# A nanobody against a grass helical-domain protein

A lone tryptophan, the only one in the target, stood on a strand at the binding site, near a run of helical leucines and valines. The target was a bifunctional inhibitor/plant lipid transfer protein/seed storage helical domain-containing protein from the Andropogoneae grasses, and the binder was a 122-residue nanobody. Every structure and binding effect here was computed, a plausible estimate rather than a measurement.

Target sequence: MMYTKVILRLMAFSLVFSMLVTHQACGEEDCYEDKEAVKSRCKKSINIVGNFVEPTAKCCEKVRASNMACICRKITAKEQLLVLSVVKLVQVARKCGNPVAAGSKCGIWTIPPAVGAQA

Starting nanobody: QVQLQESGGGSVQAGGSLTLSCAASGYSISKYYMGWFRQAPGKENEGVAAIDPSGSESTYADSVKGRFTISRDNAKDTVYLRMNSLKPEDTAIYYCASLYIDESLGTLKIYWGQGTQVTVSS

The two are predicted to dock like this:
Amino acid sequence: MMYTKVILRLMAFSLVFSMLVTHQACGEEDCYEDKEAVKSRCKKSINIVGNFVEPTAKCCEKVRASNMACICRKITAKEQLLVLSVVKLVQVARKCGNPVAAGSKCGIWTIPPAVGAQA
Amino acid sequence: QVQLQESGGGSVQAGGSLTLSCAASGYSISKYYMGWFRQAPGKENEGVAAIDPSGSESTYADSVKGRFTISRDNAKDTVYLRMNSLKPEDTAIYYCASLYIDESLGTLKIYWGQGTQVTVSS
């Protein structure tokens, strides 16, 4: 009885883990909805024109719930050129507590490395 | 010194056409994405059209798709926006922009032109 329940839980965990790994491997599909939501909720903060505007609570809520590295990889040339600033998007991610790693790409932009930390 | 200068703006009646030009000086545009943006009174700036460095791919805002055509002539360092079937809603200051990436610093800069007024009367 106890072994059967433990085995079933381990098998369920393994299936959930496989789905999570498969989901992460297909995360590009999932982050499309998150990308569109971030674009909408954070519009004022990531607008390609004008000064940086601090992200709202609604913007940060979505950013913290999103895979921002995946979103960065899915930024199209159209979006980067007409809709949003990838520089501001990365700043929003940092300010919301879900930063994108230095040295990775966001759209066509390479995020500056954190080499200055050696100071 | 990098500069972008728009020309070709003016007043037209609804249904009319205009072609905007954007001449770059101080650099070659052949390596850069180029775009057109506009700002109508009381509204935020919006992206209108953009074109990749080779001129092989272009993209448009939904509001202008099928009416506007972006093109580039890298030999002349000039970008164009052909605007057909103009509507009063297209009235705005139109800005040319170039997207510059400094790979050594990892920075992304947008160079803005001076703007040219387009007015479409009904």
């Amino acid at each position: 009885m106890m072994y059967t329940k433990v085995i079933l839980r381990l098998m369920a965990f393994s299936l959930v883990f496989s789905m999570l790994v498969t989901h992460q491997a297909c995360g590009e599909e999932d982050c499309y909805e998150d990308k569109e939501a971030v674009k909408s909720r954070c519009k004022k903060s990531i607008n390609i024109v004008g000064n940086f505007v601090e992200p709202t609570a609604k913007c940060c809520e979505k950013v913290r719930a999103s895979n921002m590295a995946c979103i960065c990889r899915k930024i199209t040339a159209k979006e980067q050129l007409l809709v949003l600033s990838v520089v501001k998007l990365v700043q929003v991610a940092r300010k919301c507590g879900n930063p994108v790693a230095a040295g990775s790409k966001c759209g066509i932009w390479t995020i500056p490395p954190a080499v200055g930390a050696q100071a | 010194q990098v500069q972008l200068q728009e020309s070709g703006g003016g007043s037209v009646q609804a249904g009319g056409s205009l072609t905007l030009s954007c001449a770059a000086s101080g650099y070659s545009i052949s390596k850069y994405y180029m775009g057109w943006f506009r700002q109508a009174p009381g509204k935020e700036n919006e992206g209108v059209a953009a074109i990749d460095p080779s001129g092989s791919e272009s993209t448009y805002a939904d509001s202008v798709k099928g009416r506007f055509t972006i093109s580039r002539d890298n030999a002349k360092d000039t970008v164009y926006l052909r605007m057909n079937s103009l509507k009063p809603e297209d009235t705005a200051i139109y800005y040319c922009a170039s997207l510059y990436i400094d790979e050594s610093l990892g920075t992304l800069k947008i160079y803005w032109g001076q703007g040219t007024q387009v007015t479409v009367s009904s």

Numbering runs sequentially along each chain and follows no antibody scheme. Residues belong to the binder unless assigned to the target.

## The surface facing target Leu81 and Trp109

The starting binder was changed by A50L/T59R/L99F, and predicted binding was impaired. In CDR2, Ala50 had rested against target Leu81 and Leu82, and Thr59 against target Lys78 and Leu82, while Leu99 in CDR3 also met target Leu81. The variant could not be placed reliably, but three larger side chains may have crowded this patch.

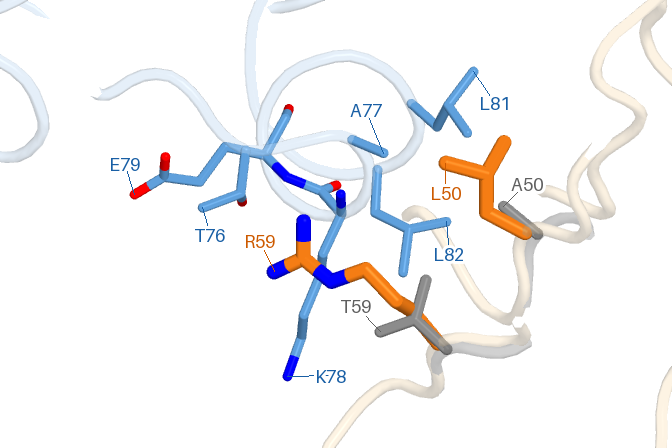
T59R and A50L laid onto the earlier pose near target Lys78, Leu81 and Leu82, with old side chains gray, new ones orange and target residues blue. Each close-up shows one of several predicted models, with close polar atoms joined by dashes; the description keeps to bonds found in a majority of the models.

When Y33Q/L108P went into the starting binder, predicted affinity fell. Tyr33 in CDR1 had covered target Leu81 and Ile108, and Leu108 in CDR3 had lain against target Val87 and Trp109. No dependable pose emerged. Glutamine offers less nonpolar surface and proline restricts the backbone, so either could have been responsible.

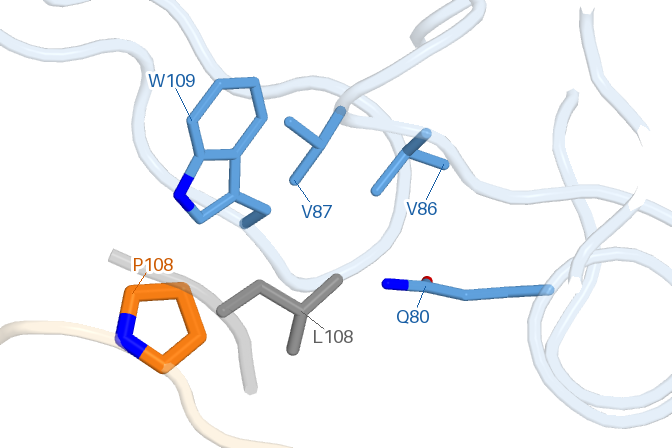
L108P laid onto the earlier pose, beside target Val87 and Trp109.

For L99I, the computed verdict was beneficial, and this design became the current lead. Isoleucine only grazed target Leu81, and Ala50 lost target Leu82, but the framework gained polar contacts. Glu44 and Asp62 formed salt bridges with target Lys43 and Lys78, respectively, and Gly47 made a backbone-to-backbone hydrogen bond with target Leu82. Moving the side chain's branch point apparently let the framework settle more favorably.

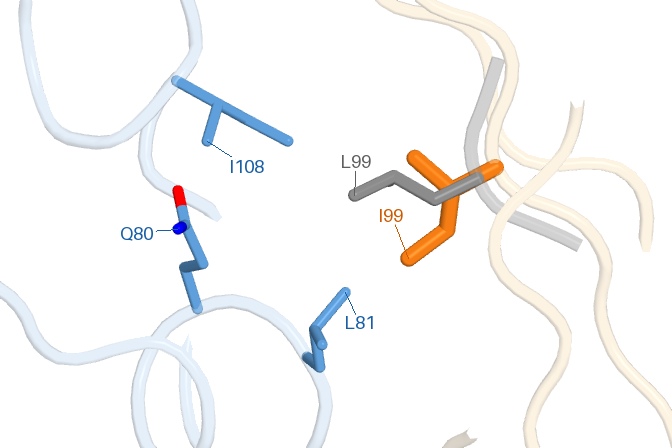
L99I with target Gln80, Leu81 and Ile108.

The current lead was changed by Y33Q/L108F/I110L, and a large predicted impairment followed. Tyr33 and Leu108 had held their original contacts, while Ile110 in CDR3 had met target Ile48. All three nonpolar contacts were altered together, and without a trustworthy pose the cause remained open.

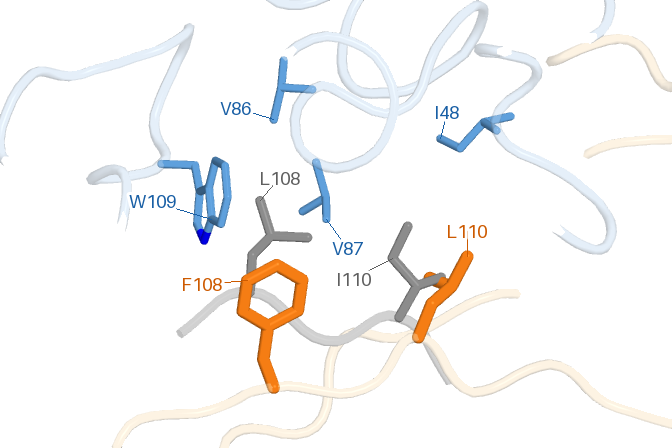
L108F and I110L laid onto the earlier pose, near target Ile48, Val87 and Trp109.

With Y33K/E103L/L108P in the binder, modelled affinity dropped steeply. The replacements removed the salt bridge from Glu103 in CDR3 to target Lys105, put a charge where tyrosine had covered target Leu81 and Ile108, and took away the leucine beside target Trp109. Each was a plausible cost, although the new arrangement was uncertain.

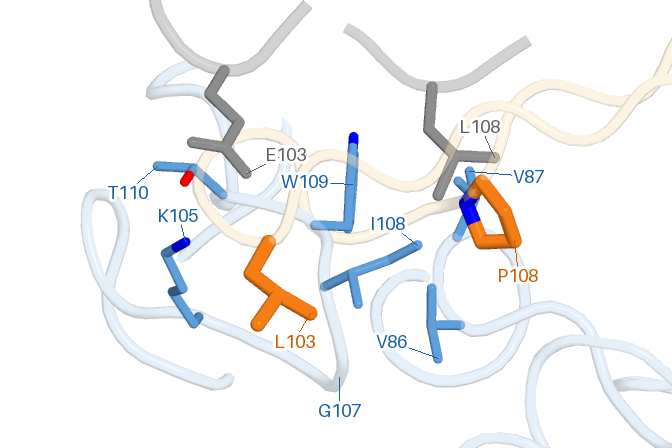
E103L and L108P laid onto the earlier pose, near target Val87, Lys105 and Trp109.

The prediction for Y33D/A50I/I101R was strongly detrimental. Tyr33 and CDR3's Ile101 had shared target Ile108, and Ala50 had touched target Leu81. The new contacts could not be established, but two charged groups probably suited this hydrophobic surface poorly, and isoleucine may have been too large at position 50.

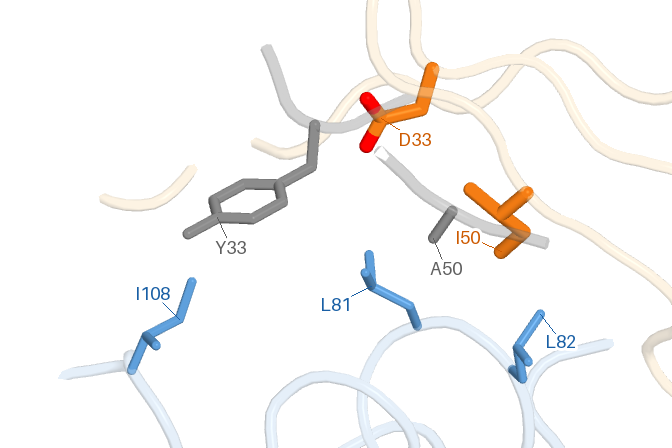
A50I and Y33D with target Leu81, Leu82 and Ile108.

## The middle of CDR3

The binder was changed by Y100I/I101P/G106A, and predicted binding was greatly enhanced. Tyr100 had lacked a stable partner, whereas Ile100 nestled among target Gln80, Val86, Ile108 and Trp109. Position 101 moved from target Ile108 to target Val87 and Trp109. Ala106 gave up glycine's backbone hydrogen bond to target Trp109 and merely brushed target Pro112.

Elsewhere, Glu103 gained a hydrogen bond to target Thr110, Leu108 reached target Val115, and framework Tyr95 replaced Asn45 against target Val49. Proline may have shaped the loop so that isoleucine could enter a largely nonpolar pocket, although no replacement was tested alone. All three joined L99I in the current lead.

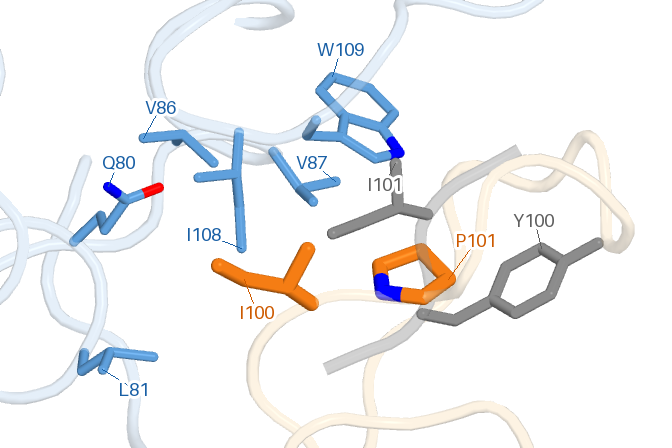
Y100I and I101P, with the old binder laid onto the new pose, among target Gln80, Val86, Val87, Ile108 and Trp109.

When I100F/A106G was introduced, expected affinity fell sharply. Gly106 recovered its hydrogen bond to target Trp109, but Phe100 found no lasting contact. The binder shifted, separating Tyr95 from target Val49 and Glu103 from target Thr110. Like tyrosine before it, phenylalanine seemed a poor shape for the pocket.

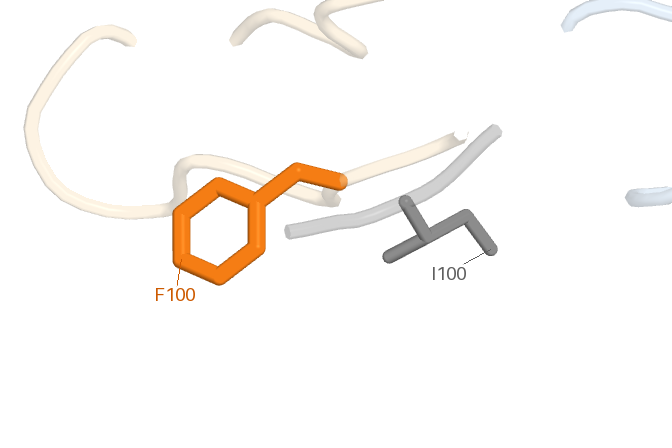
I100F, with the old binder laid onto the new pose and no target residue within drawing range.

## CDR2 and the flanks of CDR3

For T59F/I100E/T107N, the computed verdict was highly detrimental. Glu100 kept none of isoleucine's contacts, plausibly because burying a carboxylate there was costly. In the shifted pose, Phe59 traded target Leu82 for target Ala77, and position 107 exchanged faint contacts with target Trp109 and Pro112 for one with target Val87.

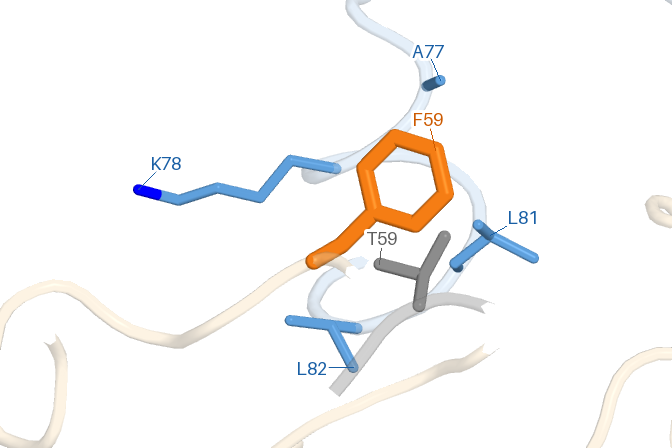
T59F with target Ala77, Lys78, Leu81 and Leu82.

The binder was changed by T59S alone, and a large predicted impairment followed. Threonine had sat against target Lys78, Leu81 and Leu82, all of which serine only skimmed. Farther away, Ile100 lost target Gln80 and Val86, and Tyr95 lost target Val49. Threonine's extra methyl group therefore appeared to help seat the wider interface.

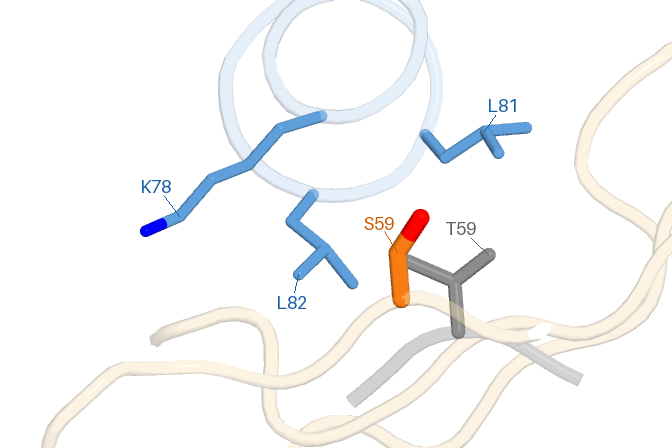
T59S with target Lys78, Leu81 and Leu82.

Putting T59V/I110Y into the current lead lowered predicted affinity greatly. Valine, similar to threonine in shape but lacking its hydroxyl, kept target Lys78 and Leu82 and lost target Leu81. Ile110 had lain against target Val87 and Lys88, whereas Tyr110 met target Ile48 and hydrogen-bonded to the backbone of target Gln80 and Leu81. Those bonds came with a displaced binder, in which Tyr33 lost target Ile108 and both Phe37 and Tyr95 lost target Val49.

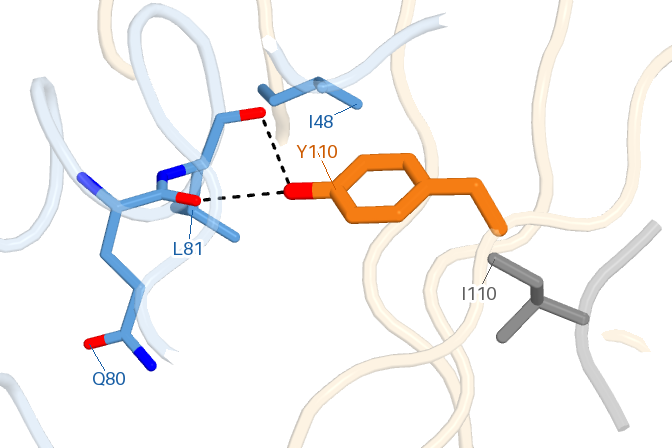
I110Y, with the old binder laid onto the new pose, near target Ile48, Gln80 and Leu81.

The I100A/L108I design was predicted to be strongly detrimental. Alanine retained only a glancing contact with target Ile108, probably leaving the pocket underfilled. The binder's new Ile108 kept target Trp109 but exchanged target Val115 for target Val87. The pose moved, and Pro101 parted from target Trp109.

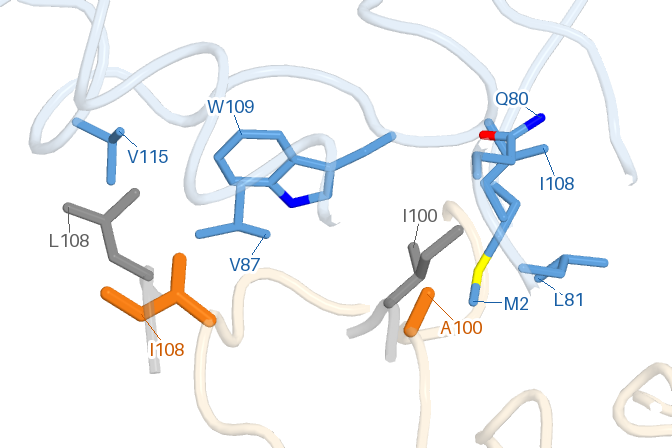
L108I and I100A with target Gln80, Val87, Ile108, Trp109 and Val115.

The binder was changed by I110W, and modelled binding was impaired. Like tyrosine, tryptophan left target Val87 and Lys88 for target Ile48. The binder again shifted, with Phe37 and Tyr95 losing target Val49 and Ile100 losing target Gln80. This single replacement suggested that a large ring did not fit where isoleucine had sat.

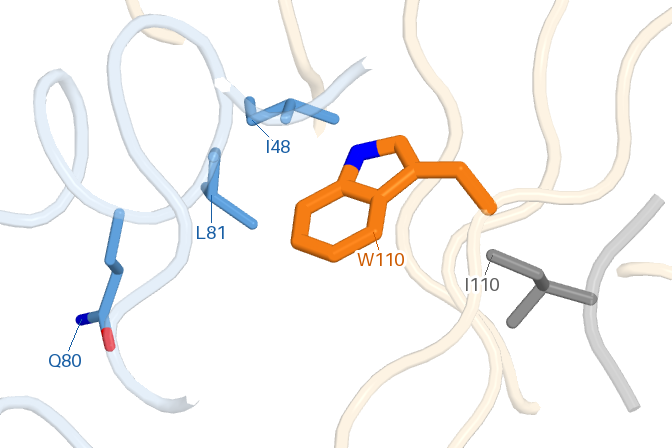
I110W, with the old binder laid onto the new pose, near target Ile48, Gln80 and Leu81.

When I99G/I100V went in, computed affinity fell a long way. Gly99 had no side chain to offer target Leu81, and Val100, just one carbon smaller than isoleucine, made no persistent contact. Ile110 also lost target Lys88. The shorter side chain, a loop loosened by glycine, or both could have emptied the pocket.

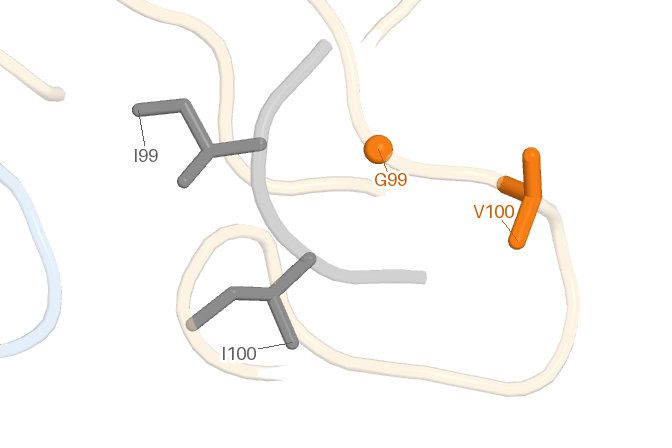
I100V and I99G, with the old binder laid onto the new pose and no target residue near enough to show.

For T59F/L108V, the predicted verdict was heavily detrimental. Phe59 touched target Ala77 and Leu81 but no longer target Lys78 or Leu82. Val108 kept target Val115 while swapping target Trp109 for target Val87. Framework Tyr95 and Trp112 lost target Val49 and Asn51, respectively, so the disturbance seemed to reach beyond both replacements.

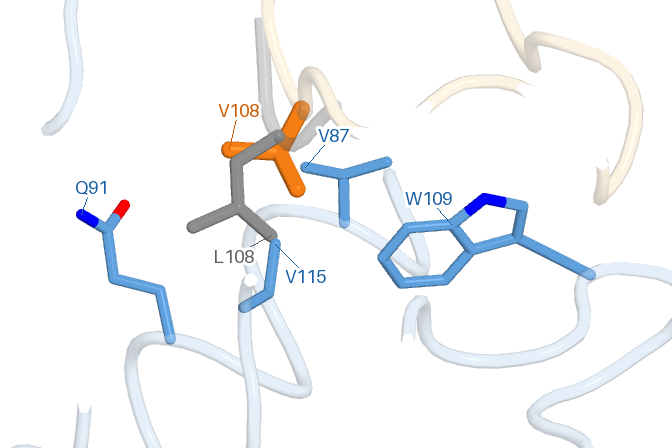
L108V with target Val87, Gln91, Trp109 and Val115.

## CDR3 along the target's tryptophan strand

The binder was changed by E103S/A106W, and predicted binding suffered. Ser103 hydrogen-bonded to the backbone of target Thr110, the residue glutamate had engaged. Where alanine had only brushed target Pro112, Trp106 spread across target Val90, Gln91, Trp109, Ile111 and Pro112, with a backbone hydrogen bond to target Gln91. However, the pose shifted, breaking Glu44's salt bridge to target Lys43 and parting Tyr95 from target Val49 and Ile100 from target Gln80. These losses apparently outweighed the local gain.

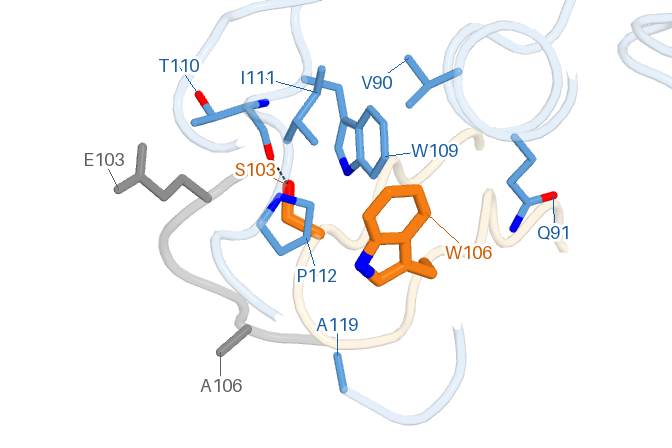
A106W and E103S, with the old binder laid onto the new pose, near target Gln91, Trp109, Thr110 and Pro112.

With I100Y/P101L/L108H in the binder, expected affinity dropped markedly. The restored Tyr100 again had no stable partner, Leu101 turned to target Ile108, and His108 touched target Val87. In the altered pose, all three positions had let go of target Trp109, consistent with isoleucine and proline having organized this part of the loop.

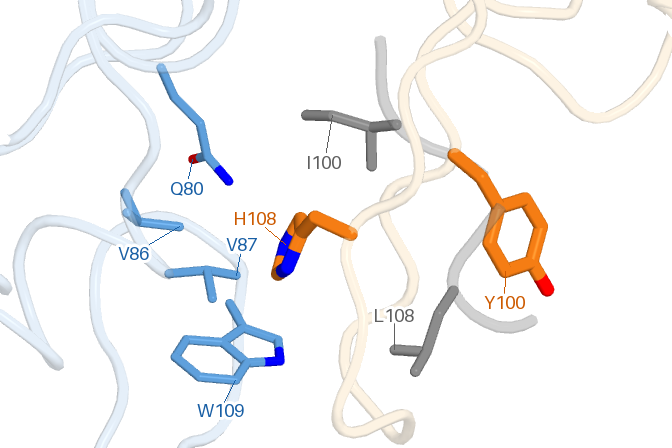
L108H and I100Y, with the old binder laid onto the new pose, near target Gln80, Val86, Val87 and Trp109.

For E103G/L108S, the computed verdict was beneficial, and the design became the current lead. Gly103 gave up target Thr110, and Ser108 kept target Trp109 but lost target Val115. In return, Thr107 formed a backbone hydrogen bond to target Trp109, and Ile99 reached target Ile48. Smaller residues may have let the loop lie more comfortably along the strand, although their separate contributions were unknown.

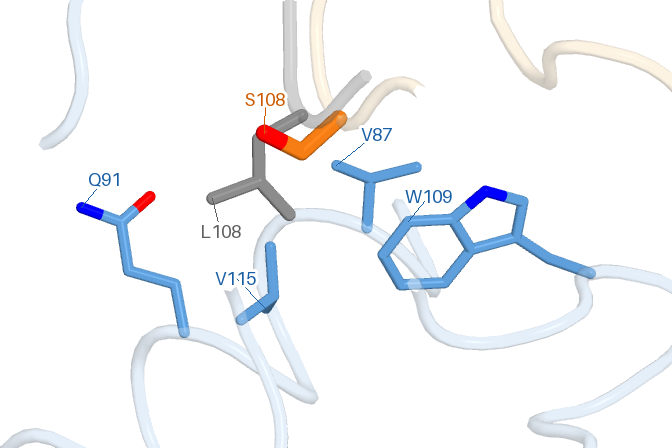
L108S with target Val87, Gln91, Trp109 and Val115.

## The interface as a whole

That design was the best overall. It carried L99I/Y100I/I101P/E103G/G106A/L108S, had a confidently modelled interface, and was predicted to bind far better than the starting nanobody.

Final nanobody: QVQLQESGGGSVQAGGSLTLSCAASGYSISKYYMGWFRQAPGKENEGVAAIDPSGSESTYADSVKGRFTISRDNAKDTVYLRMNSLKPEDTAIYYCASIIPDGSLATSKIYWGQGTQVTVSS

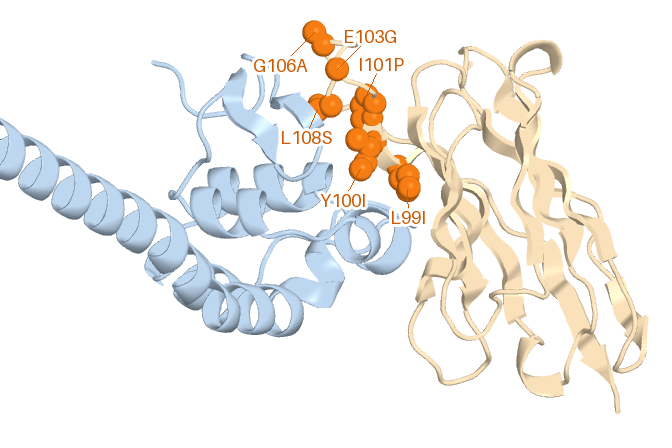
The whole final complex, with the target pale blue, the binder pale orange and side chains that differ from the start as orange spheres.

The predictions favored compact hydrophobic residues in CDR3: Ile99 against target Ile48 and Leu81, Ile100 among target Gln80, Val86, Ile108 and Trp109, Pro101 against target Trp109, and Ile110 against target Val87 and Lys88. Small residues at 103, 106 and 108 suited the rest of the loop, at least in combination, with Thr107 supplying a backbone hydrogen bond to the target's tryptophan.

Outside CDR3, the favored design kept Tyr33 and a small Ala50 over target Leu81, and Thr59 beside target Lys78 and Leu82. Its framework gathered the aromatic Phe37, Tyr95 and Trp112 around target Val49, and added polar anchors from Asp62 to target Lys78 and from Gly47 to the backbone of target Leu82.

The clearest things to avoid were serine at 59 and tryptophan at 110, each tested alone. Designs with aromatic, charged or smaller residues at 100, glutamine or a charge at 33, or more bulk at 50 or 59 were also disfavored, though always alongside other replacements. Above all, the predictions favored side chains that let CDR3 and the framework stay seated together over larger ones that gained contacts while displacing the binder.